The starting design was an 87-residue minibinder that lay with its strands and one loop against an archaeal RNA 2',3'-cyclic phosphodiesterase. All structures and binding effects described here were computed, not measured.

Target sequence: MRAFISLDLPAEIIKEIKKIQNALPKFVGKKTESENLHLTLKFLGEVSEEKIEQIRENLKKIKLSPRDDSSKDIQGGHENLQAGDTAVPSGEPQKFQVSIDSIGVFSKKVIRIVWLHLTNCDALQREIDEKLSDLFGKEQRFMGHLTIARVKNIKNSPRDDSSKDDTAVPSGEPKKEFLEKLKKIKIPKINFMVENFKLKSSTFKSEGPVYEDIEIYNLK

Starting design: MEPLIERDGDNILVYAGDPKKALKAAIEALKEVGFVVVAGDDKKYEELKEIVKELEEKGIKLSVAPLEPYYEGEEPRVELLIELEEE

Predicted complex (target, then binder):
């Protein structure tokens, strides 16, 4: 089965994300449907039923240490800042706050994904990597993100026709214009509490993918 | 003969059907533009990771990001964005 580990979004957050999606510059591709909006913490690919059971057992062992500096390191004098950001798991896994604070793309040269950045997801992702390290490689460059659009092409430059024949470059270079418009979108400060994470499966149906919860892991 | 590199619109894509050809194409793309997307179906995920491992064994410093699991009616595939580290 095709599996992944994710965070779902509260309904009020989904409504805010739709407003941002409606403000996107024109592109050829698809905006993420509201029911499919989520943050992927780890993609697992095609996995056997036996491997799913191993994954489920390992995910139950997750311990998530608070990152809010709420006294985990009371002696604060140590160089235990976010720079290393190493997983320091302790105690029961706790709820944490995330913020959506920016919009972007992974590469200005290869625009395939438009994402919203989600803060504060690294500790949970790192713990997931640790608990699954016998089964899967770790993510070398994780960034908490929510995909809001998949881009196939950016070709509709309204001023690429005709008027300036001597330009060596088509007028308005579509990627550059897209990125400039993207930067102008105002991202409201959106905060929500993460109360669980999920192991999910996906199957492809004629109408699109169907996601099913395999297991829900509640945070305390 | 060389269906491994696609330059469709704004993308450089290497399909990892043959690991040795995919590795060669990834090296060429990295030299040319400093990044490449390697792609395969879900059963090819280990081969995508092998391409990254072989690049690192050649001493090439890389940043690697999975781009996204598949949404809806698109064919199932996995993609890795591979970029040269700037420093």
């Amino acid at each position: 089965m095709r599996a992944f580990i994710s965070l779902d979004l509260p309904a009020e957050i989904i409504k805010e994300i739709k407003k941002i999606q409606n403000a996107l510059p024109k592109f050829v591709g698809k905006k993420t449907e509201s029911e499919n909006l989520h943050l992927t913490l780890k993609f697992l690919g095609e996995v056997s039923e036996e491997k799913i059971e191993q994954i489920r057992e390992n995910l139950k062992k997750i311990k998530l240490s608070p990152r809010d500096d709420s006294s985990k390191d009371i002696q604060g004098g140590h160089e235990n800042l976010q720079a290393g950001d190493t997983a320091v798991p302790s105690g029961e896994p706790q709820k944490f706050q995330v913020s959506i604070d920016s919009i972007g793309v992974f590469s200005k040269k290869v625009i395939r994904i438009v994402w919203l950045h989600l803060t504060n997801c690294d500790a949970l992702q790192r713990e997931i990597d640790e608990k699954l390290s016998d089964l899967f490689g770790k993510e070398q460059r994780f960034m908490g993100h929510l995909t809001i659009a998949r881009v196939k092409n950016i070709k509709n430059s309204p001023r690429d026709d005709s008027s300036k024949d001597d330009t060596a470059v088509p007028s308005g270079e579509p990627k550059k214009e897209f990125l400039e418009k993207l930067k102008k979108i105002k991202i409201p400060k959106i905060n929500f509490m993460v109360e669980n994470f999920k192991l999910k499966s996906s199957t492809f149906k004629s109408e699109g993918p169907v996601y099913e919860d395999i297991e829900i892991y509640n945070l305390k | 003969m060389e269906p491994l590199i696609e330059r469709d619109g704004d993308n450089i894509l290497v399909y990892a059907g043959d690991p040795k050809k995919a590795l060669k194409a990834a090296i060429e793309a990295l030299k040319e533009v400093g990044f490449v997307v390697v792609a395969g179906d879900d059963k090819k995920y280990e081969e995508l990771k092998e391409i990254v491992k072989e690049l690192e064994e050649k001493g090439i410093k890389l940043s690697v990001a999975p781009l996204e699991p598949y949404y809806e009616g698109e064919e199932p595939r996995v993609e890795l964005l591979i970029e040269l580290e700037e420093e």

The binder's P69 and V78 rested against target F43, its L67 and L81 against F106, and its Y70 and P76 against F204. Binder N11 and F35 met the target loop carrying V110, while binder D42 and E79 formed salt bridges with target R2 and R112, respectively. Each variant was compared with the parent sequence, meaning the best design up to that point.

## Variant 1: L13T and F35H

Two binder strand positions changed together: L13, which had no consistent target contact, and F35, which leaned on target K109 and V110. The pair was computed to be favorable and was kept. H35 touched the same two residues, and T13 found no regular partner. The contacts did not explain the gain, and neither replacement could be credited alone.

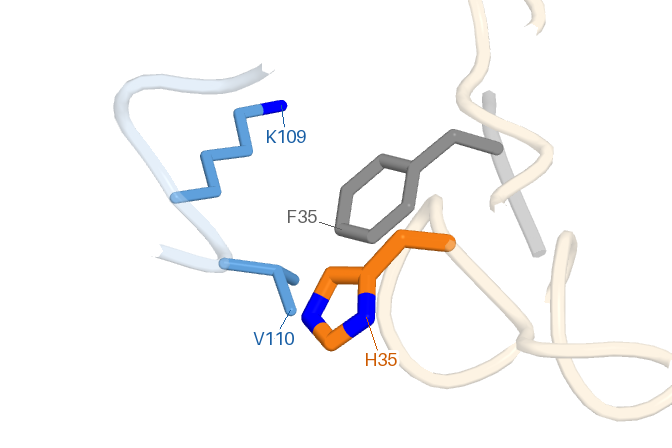
F35H beside target K109 and V110, with the old side chain in gray, the new one in orange and target residues in blue. The close-ups each come from a single predicted structure, whose polar contacts are dashed; the text goes by what most predictions agree on, which may be fewer bonds.

## Variant 2: P76M

In the parent sequence, binder P76 sat in a strand and touched target R2. Methionine here was expected to help, and it was carried forward. M76 reached target F43 as well as R2. Elsewhere, binder T13 gained a hydrogen bond to target R112, and binder E68 lost a salt bridge to R150. The long nonpolar side chain probably covered the aromatic ring better, and removing proline may also have suited the strand.

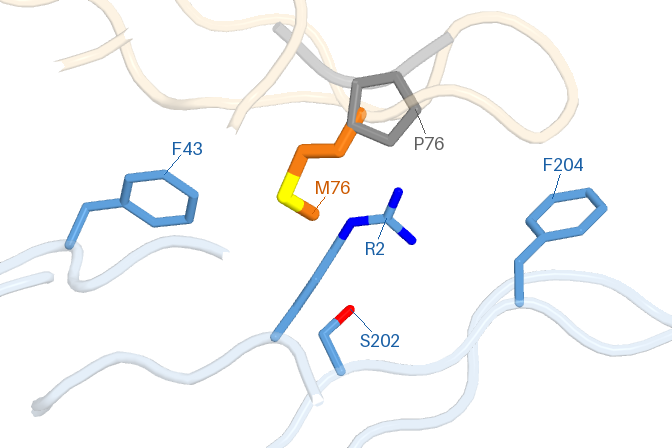
P76M with target R2, F43, S202 and F204.

## Variant 3: M76E and E83H

Binder M76 lay against target R2 and F43, while E83, on the same strand, hydrogen-bonded to target S107. Replacing both was computed to be unfavorable. E76 formed a salt bridge with R2 but left F43, and H83 touched S107 without the hydrogen bond. Either loss could have outweighed the new charge pair.

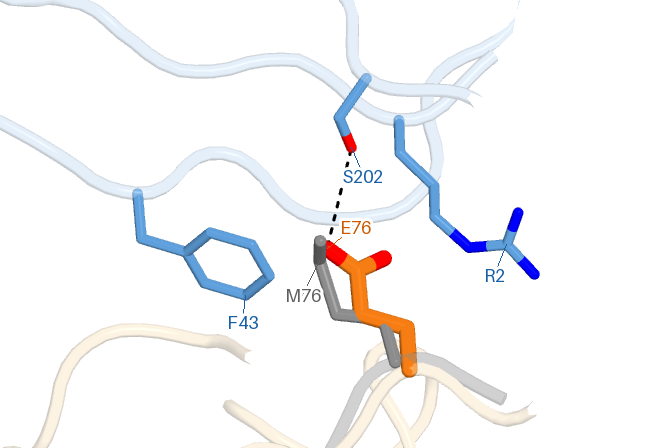
M76E with target R2, F43 and S202.

## Variant 4: P69K

Lysine replaced the binder loop proline that rested on target F43. This was expected to hurt badly. No reliable bound arrangement emerged, so there were no new contacts to interpret. Proline may both hold the loop in shape and offer a compact surface to the phenylalanine, jobs that a flexible, charged lysine would do poorly.

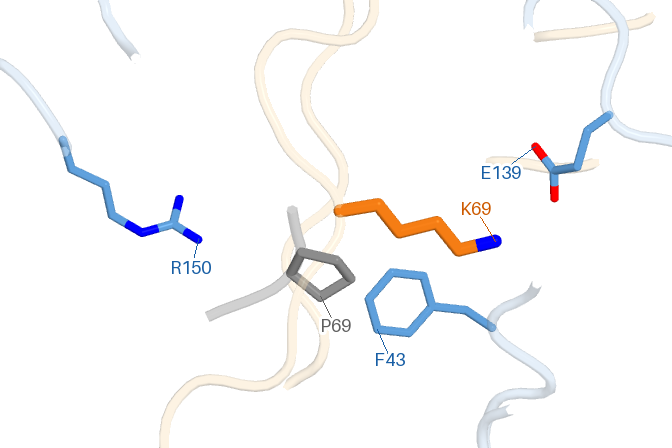
P69K with target F43, E139 and R150.

## Variant 5: Y71I

From its strand, binder Y71 hydrogen-bonded to target S202 and lay against F204 and P209. The change to isoleucine was computed to be unfavorable. I71 preserved both nonpolar contacts but lost the hydrogen bond, suggesting that tyrosine's reach and polar group mattered. A hydrogen bond from binder E68 to target T40 also disappeared, as did a salt bridge from binder E86 to K109.

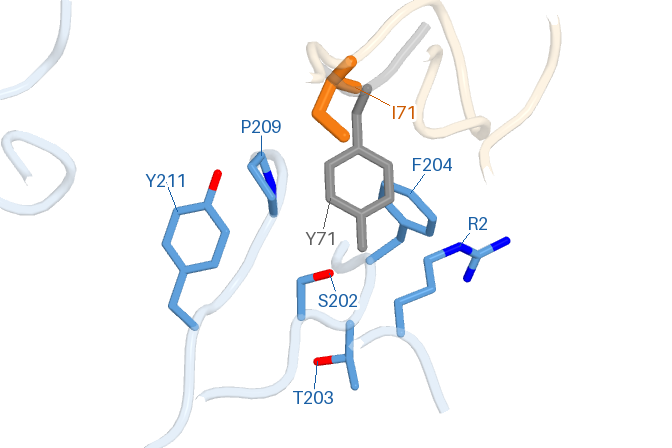
Y71I with target R2, S202, T203, F204, P209 and Y211.

## Variant 6: E74D

This replacement shortened a binder loop glutamate that touched target F204. Predicted binding was essentially unchanged, and the parent sequence stood. D74 still met F204, so that contact apparently did not need the extra length.

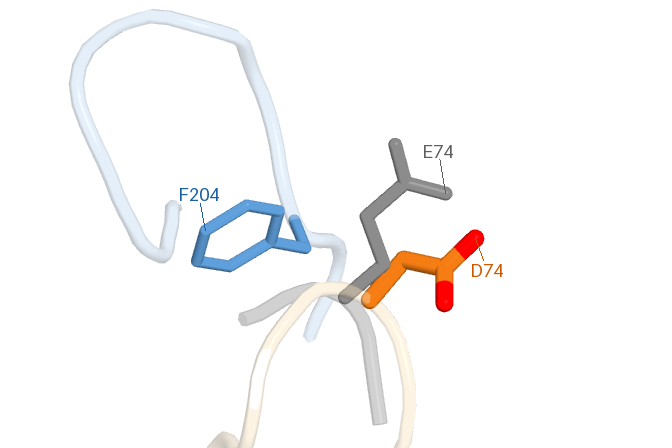
E74D beside target F204.

## Variant 7: K49R

K49, in the binder's second helix, hydrogen-bonded to the backbone of target G137. Arginine was computed to be neutral and was not adopted. R49 rested against G137 and formed a salt bridge with target E139, perhaps exchanging one polar interaction for another of similar worth.

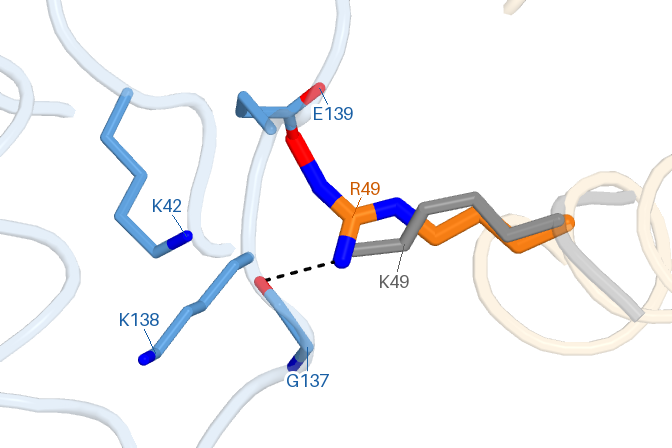
K49R with target K42, G137, K138 and E139.

## Variant 8: P66D

Binder P66, a strand residue, only grazed target F106 and R141. Aspartate was expected to help and joined the parent sequence. D66 formed a salt bridge with R141, although it also sat near the negative charge of target E139, and binder L81 gained contact with target S107. The benefit could have come from the charge pair or simply from relieving a strand of proline, which restricts the backbone and lacks an amide hydrogen.

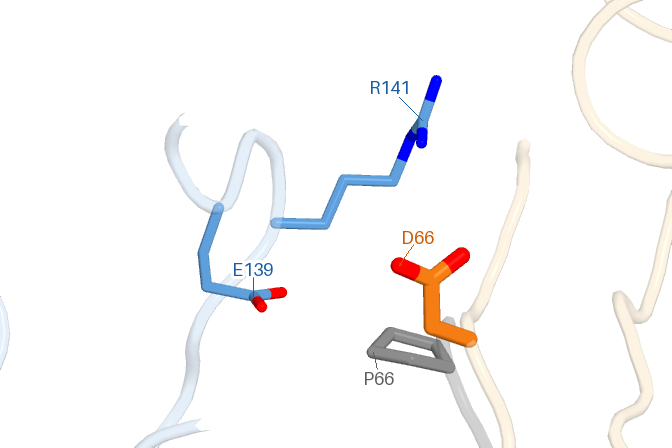
P66D with target E139 and R141.

## Variant 9: E74H

Histidine took the place of binder E74, next to target F204. The computed effect was negligible, so glutamate stayed. H74 maintained the contact, and binder Y71 added a hydrogen bond to the backbone of target T203. With three side chains faring alike, position 74 seemed tolerant of both shape and charge.

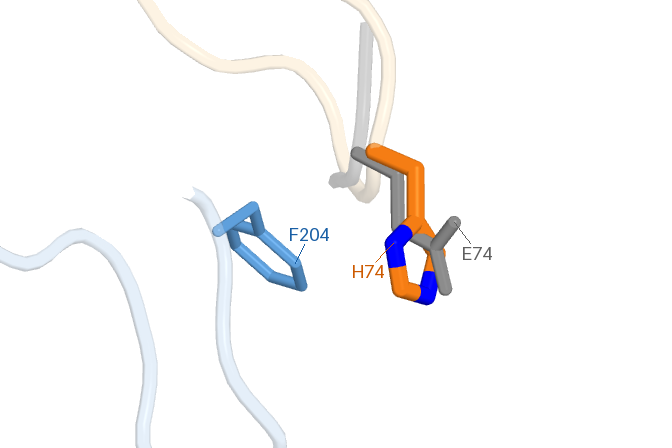
E74H beside target F204.

## Variant 10: D66F

Binder D66, paired with target R141 and close to E139, became phenylalanine. This was expected neither to help nor to hurt, and aspartate remained. F66 made no lasting target contact, while binder Y45 gained a hydrogen bond to E139. Since the salt bridge could go at no net cost, the earlier gain here more likely came from removing proline.

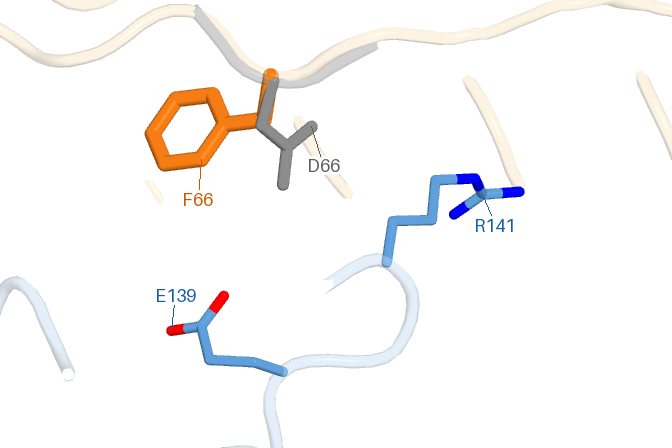
D66F with target E139 and R141.

## Variant 11: V52K

V52 sat in the binder's second helix with no regular target partner. Lysine was computed to be unfavorable there. K52 did hydrogen-bond to target Q140, but binder V64 lost its contact with R141. Valine may have supported the binder's own packing, which a long, charged side chain could disturb.

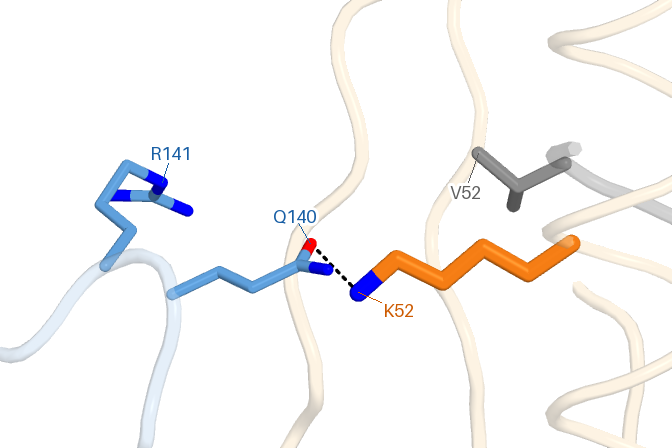
V52K with target Q140 and R141.

## Variant 12: H35V

Binder H35 lay against target K109 and V110. Its replacement by valine was computed to be favorable and was carried forward. V35 held both contacts, and binder N11 also settled against V110, though binder D10 lost a salt bridge to target K175 and binder E68 a hydrogen bond to T147. Small, branched valine suits strands and may have fitted this target loop more snugly.

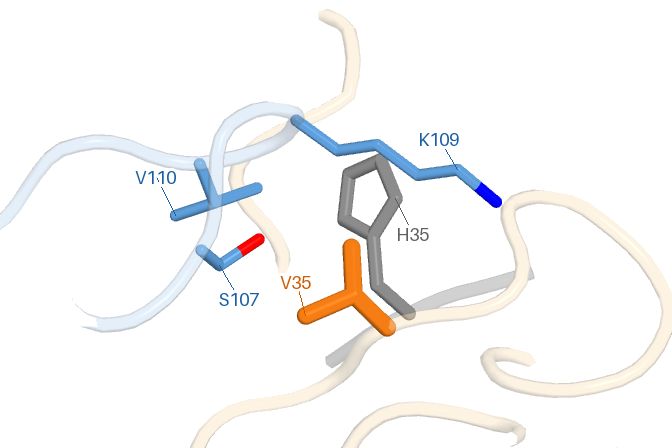
H35V with target S107, K109 and V110.

## Variant 13: Y70R and Y71M

Of these neighboring binder tyrosines, Y70 leaned on target R150, while Y71 touched target S202, F204 and P209 and hydrogen-bonded to the side chain and backbone of S202. The double replacement was expected to hurt severely. R70 scarcely reached R150, M71 retained only F204, and binder D42 and M76 came away from target F43, as did binder E74 from F204. Repulsion between the arginines and the lost hydrogen bonds were both plausible causes, but their shares could not be separated.

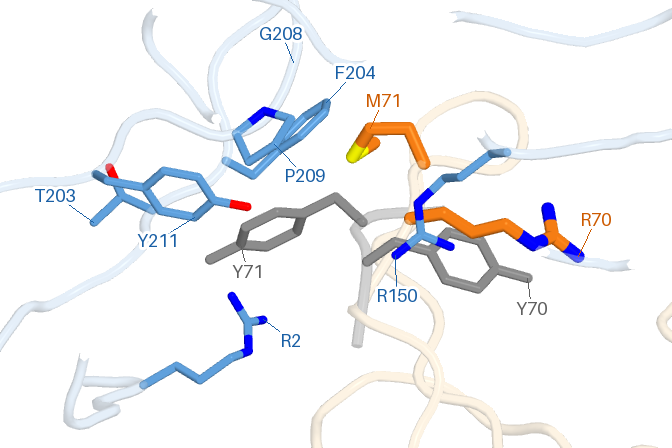
Y70R and Y71M with target R2, R150, T203, F204, G208, P209 and Y211.

## Variant 14: N11I

In the binder's second strand, N11 touched target V110 and hydrogen-bonded to R112. Isoleucine was computed to be unfavorable. I11 stayed against V110, but its side chain could not accept a hydrogen bond from the arginine. That loss probably mattered more than the hydrogen bonds gained elsewhere, to target K109 and T147.

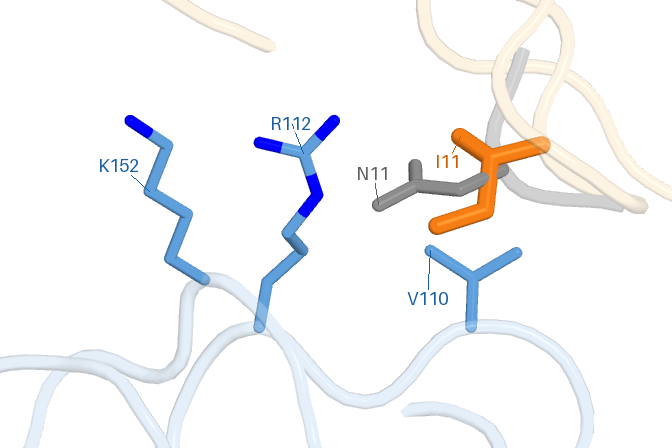
N11I with target V110, R112 and K152.

## Variant 15: D66S and E68D

Binder D66 now sat near target E139 without a salt bridge. Binder E68 hydrogen-bonded to target H38 and T40 and, through its backbone, to R150. Together, the replacements were expected to make little difference, and neither was kept. S66 touched target F106, while D68 traded those hydrogen bonds for a salt bridge with R150. Other contacts shifted too, so gains and losses may have cancelled.

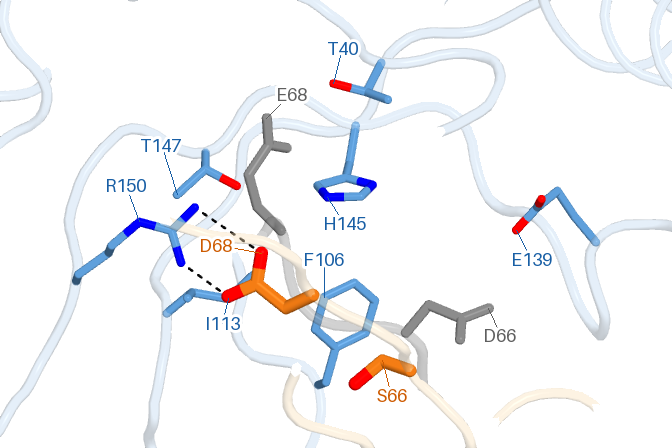
D66S and E68D with target T40, F106, I113, E139, H145, T147 and R150.

## The best design and its interface

Variant 12 ranked highest, carrying L13T, F35V, P66D and P76M relative to the start. It was computed to be far more favorable than the starting design, and its interface was predicted with confidence.

Final design: MEPLIERDGDNITVYAGDPKKALKAAIEALKEVGVVVVAGDDKKYEELKEIVKELEEKGIKLSVADLEPYYEGEEMRVELLIELEEE

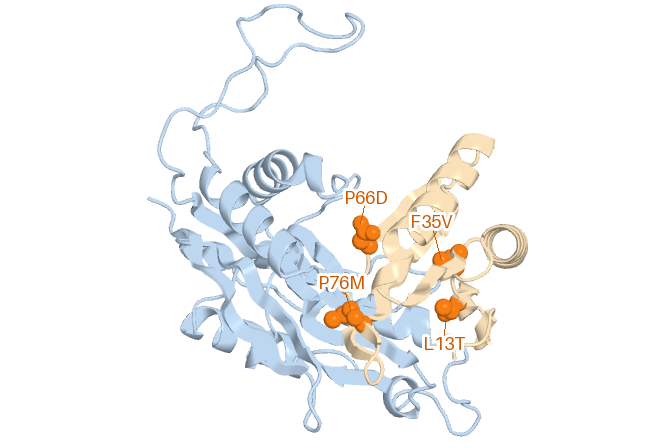
The whole final complex, with the target in pale blue, the binder in pale orange and side chains that differ from the start as orange spheres.

The predictions favored nonpolar cover for the target's phenylalanines: binder P69, M76 and V78 on F43, A65 and L67 on F106, and Y71 on F204. Polar contacts surrounded these patches, with binder Y71 bonding to target S202, binder E68 to H38 and T40, binder D42 to R2, and binder N11, T13 and E79 to R112. Several of these positions were never varied alone, so their individual worth remained uncertain.

On the binder, the favored choices were valine over histidine at 35, a long nonpolar side chain at 76, a hydrogen-bonding one at 11, and apparently something other than proline at 66. Positions 49 and 74 tolerated the replacements tried. The changes to avoid were lysine at 52, nonpolar replacements that removed hydrogen bonds at 11 or 71, and above all lysine in place of P69 or the joint loss of the tyrosines at 70 and 71.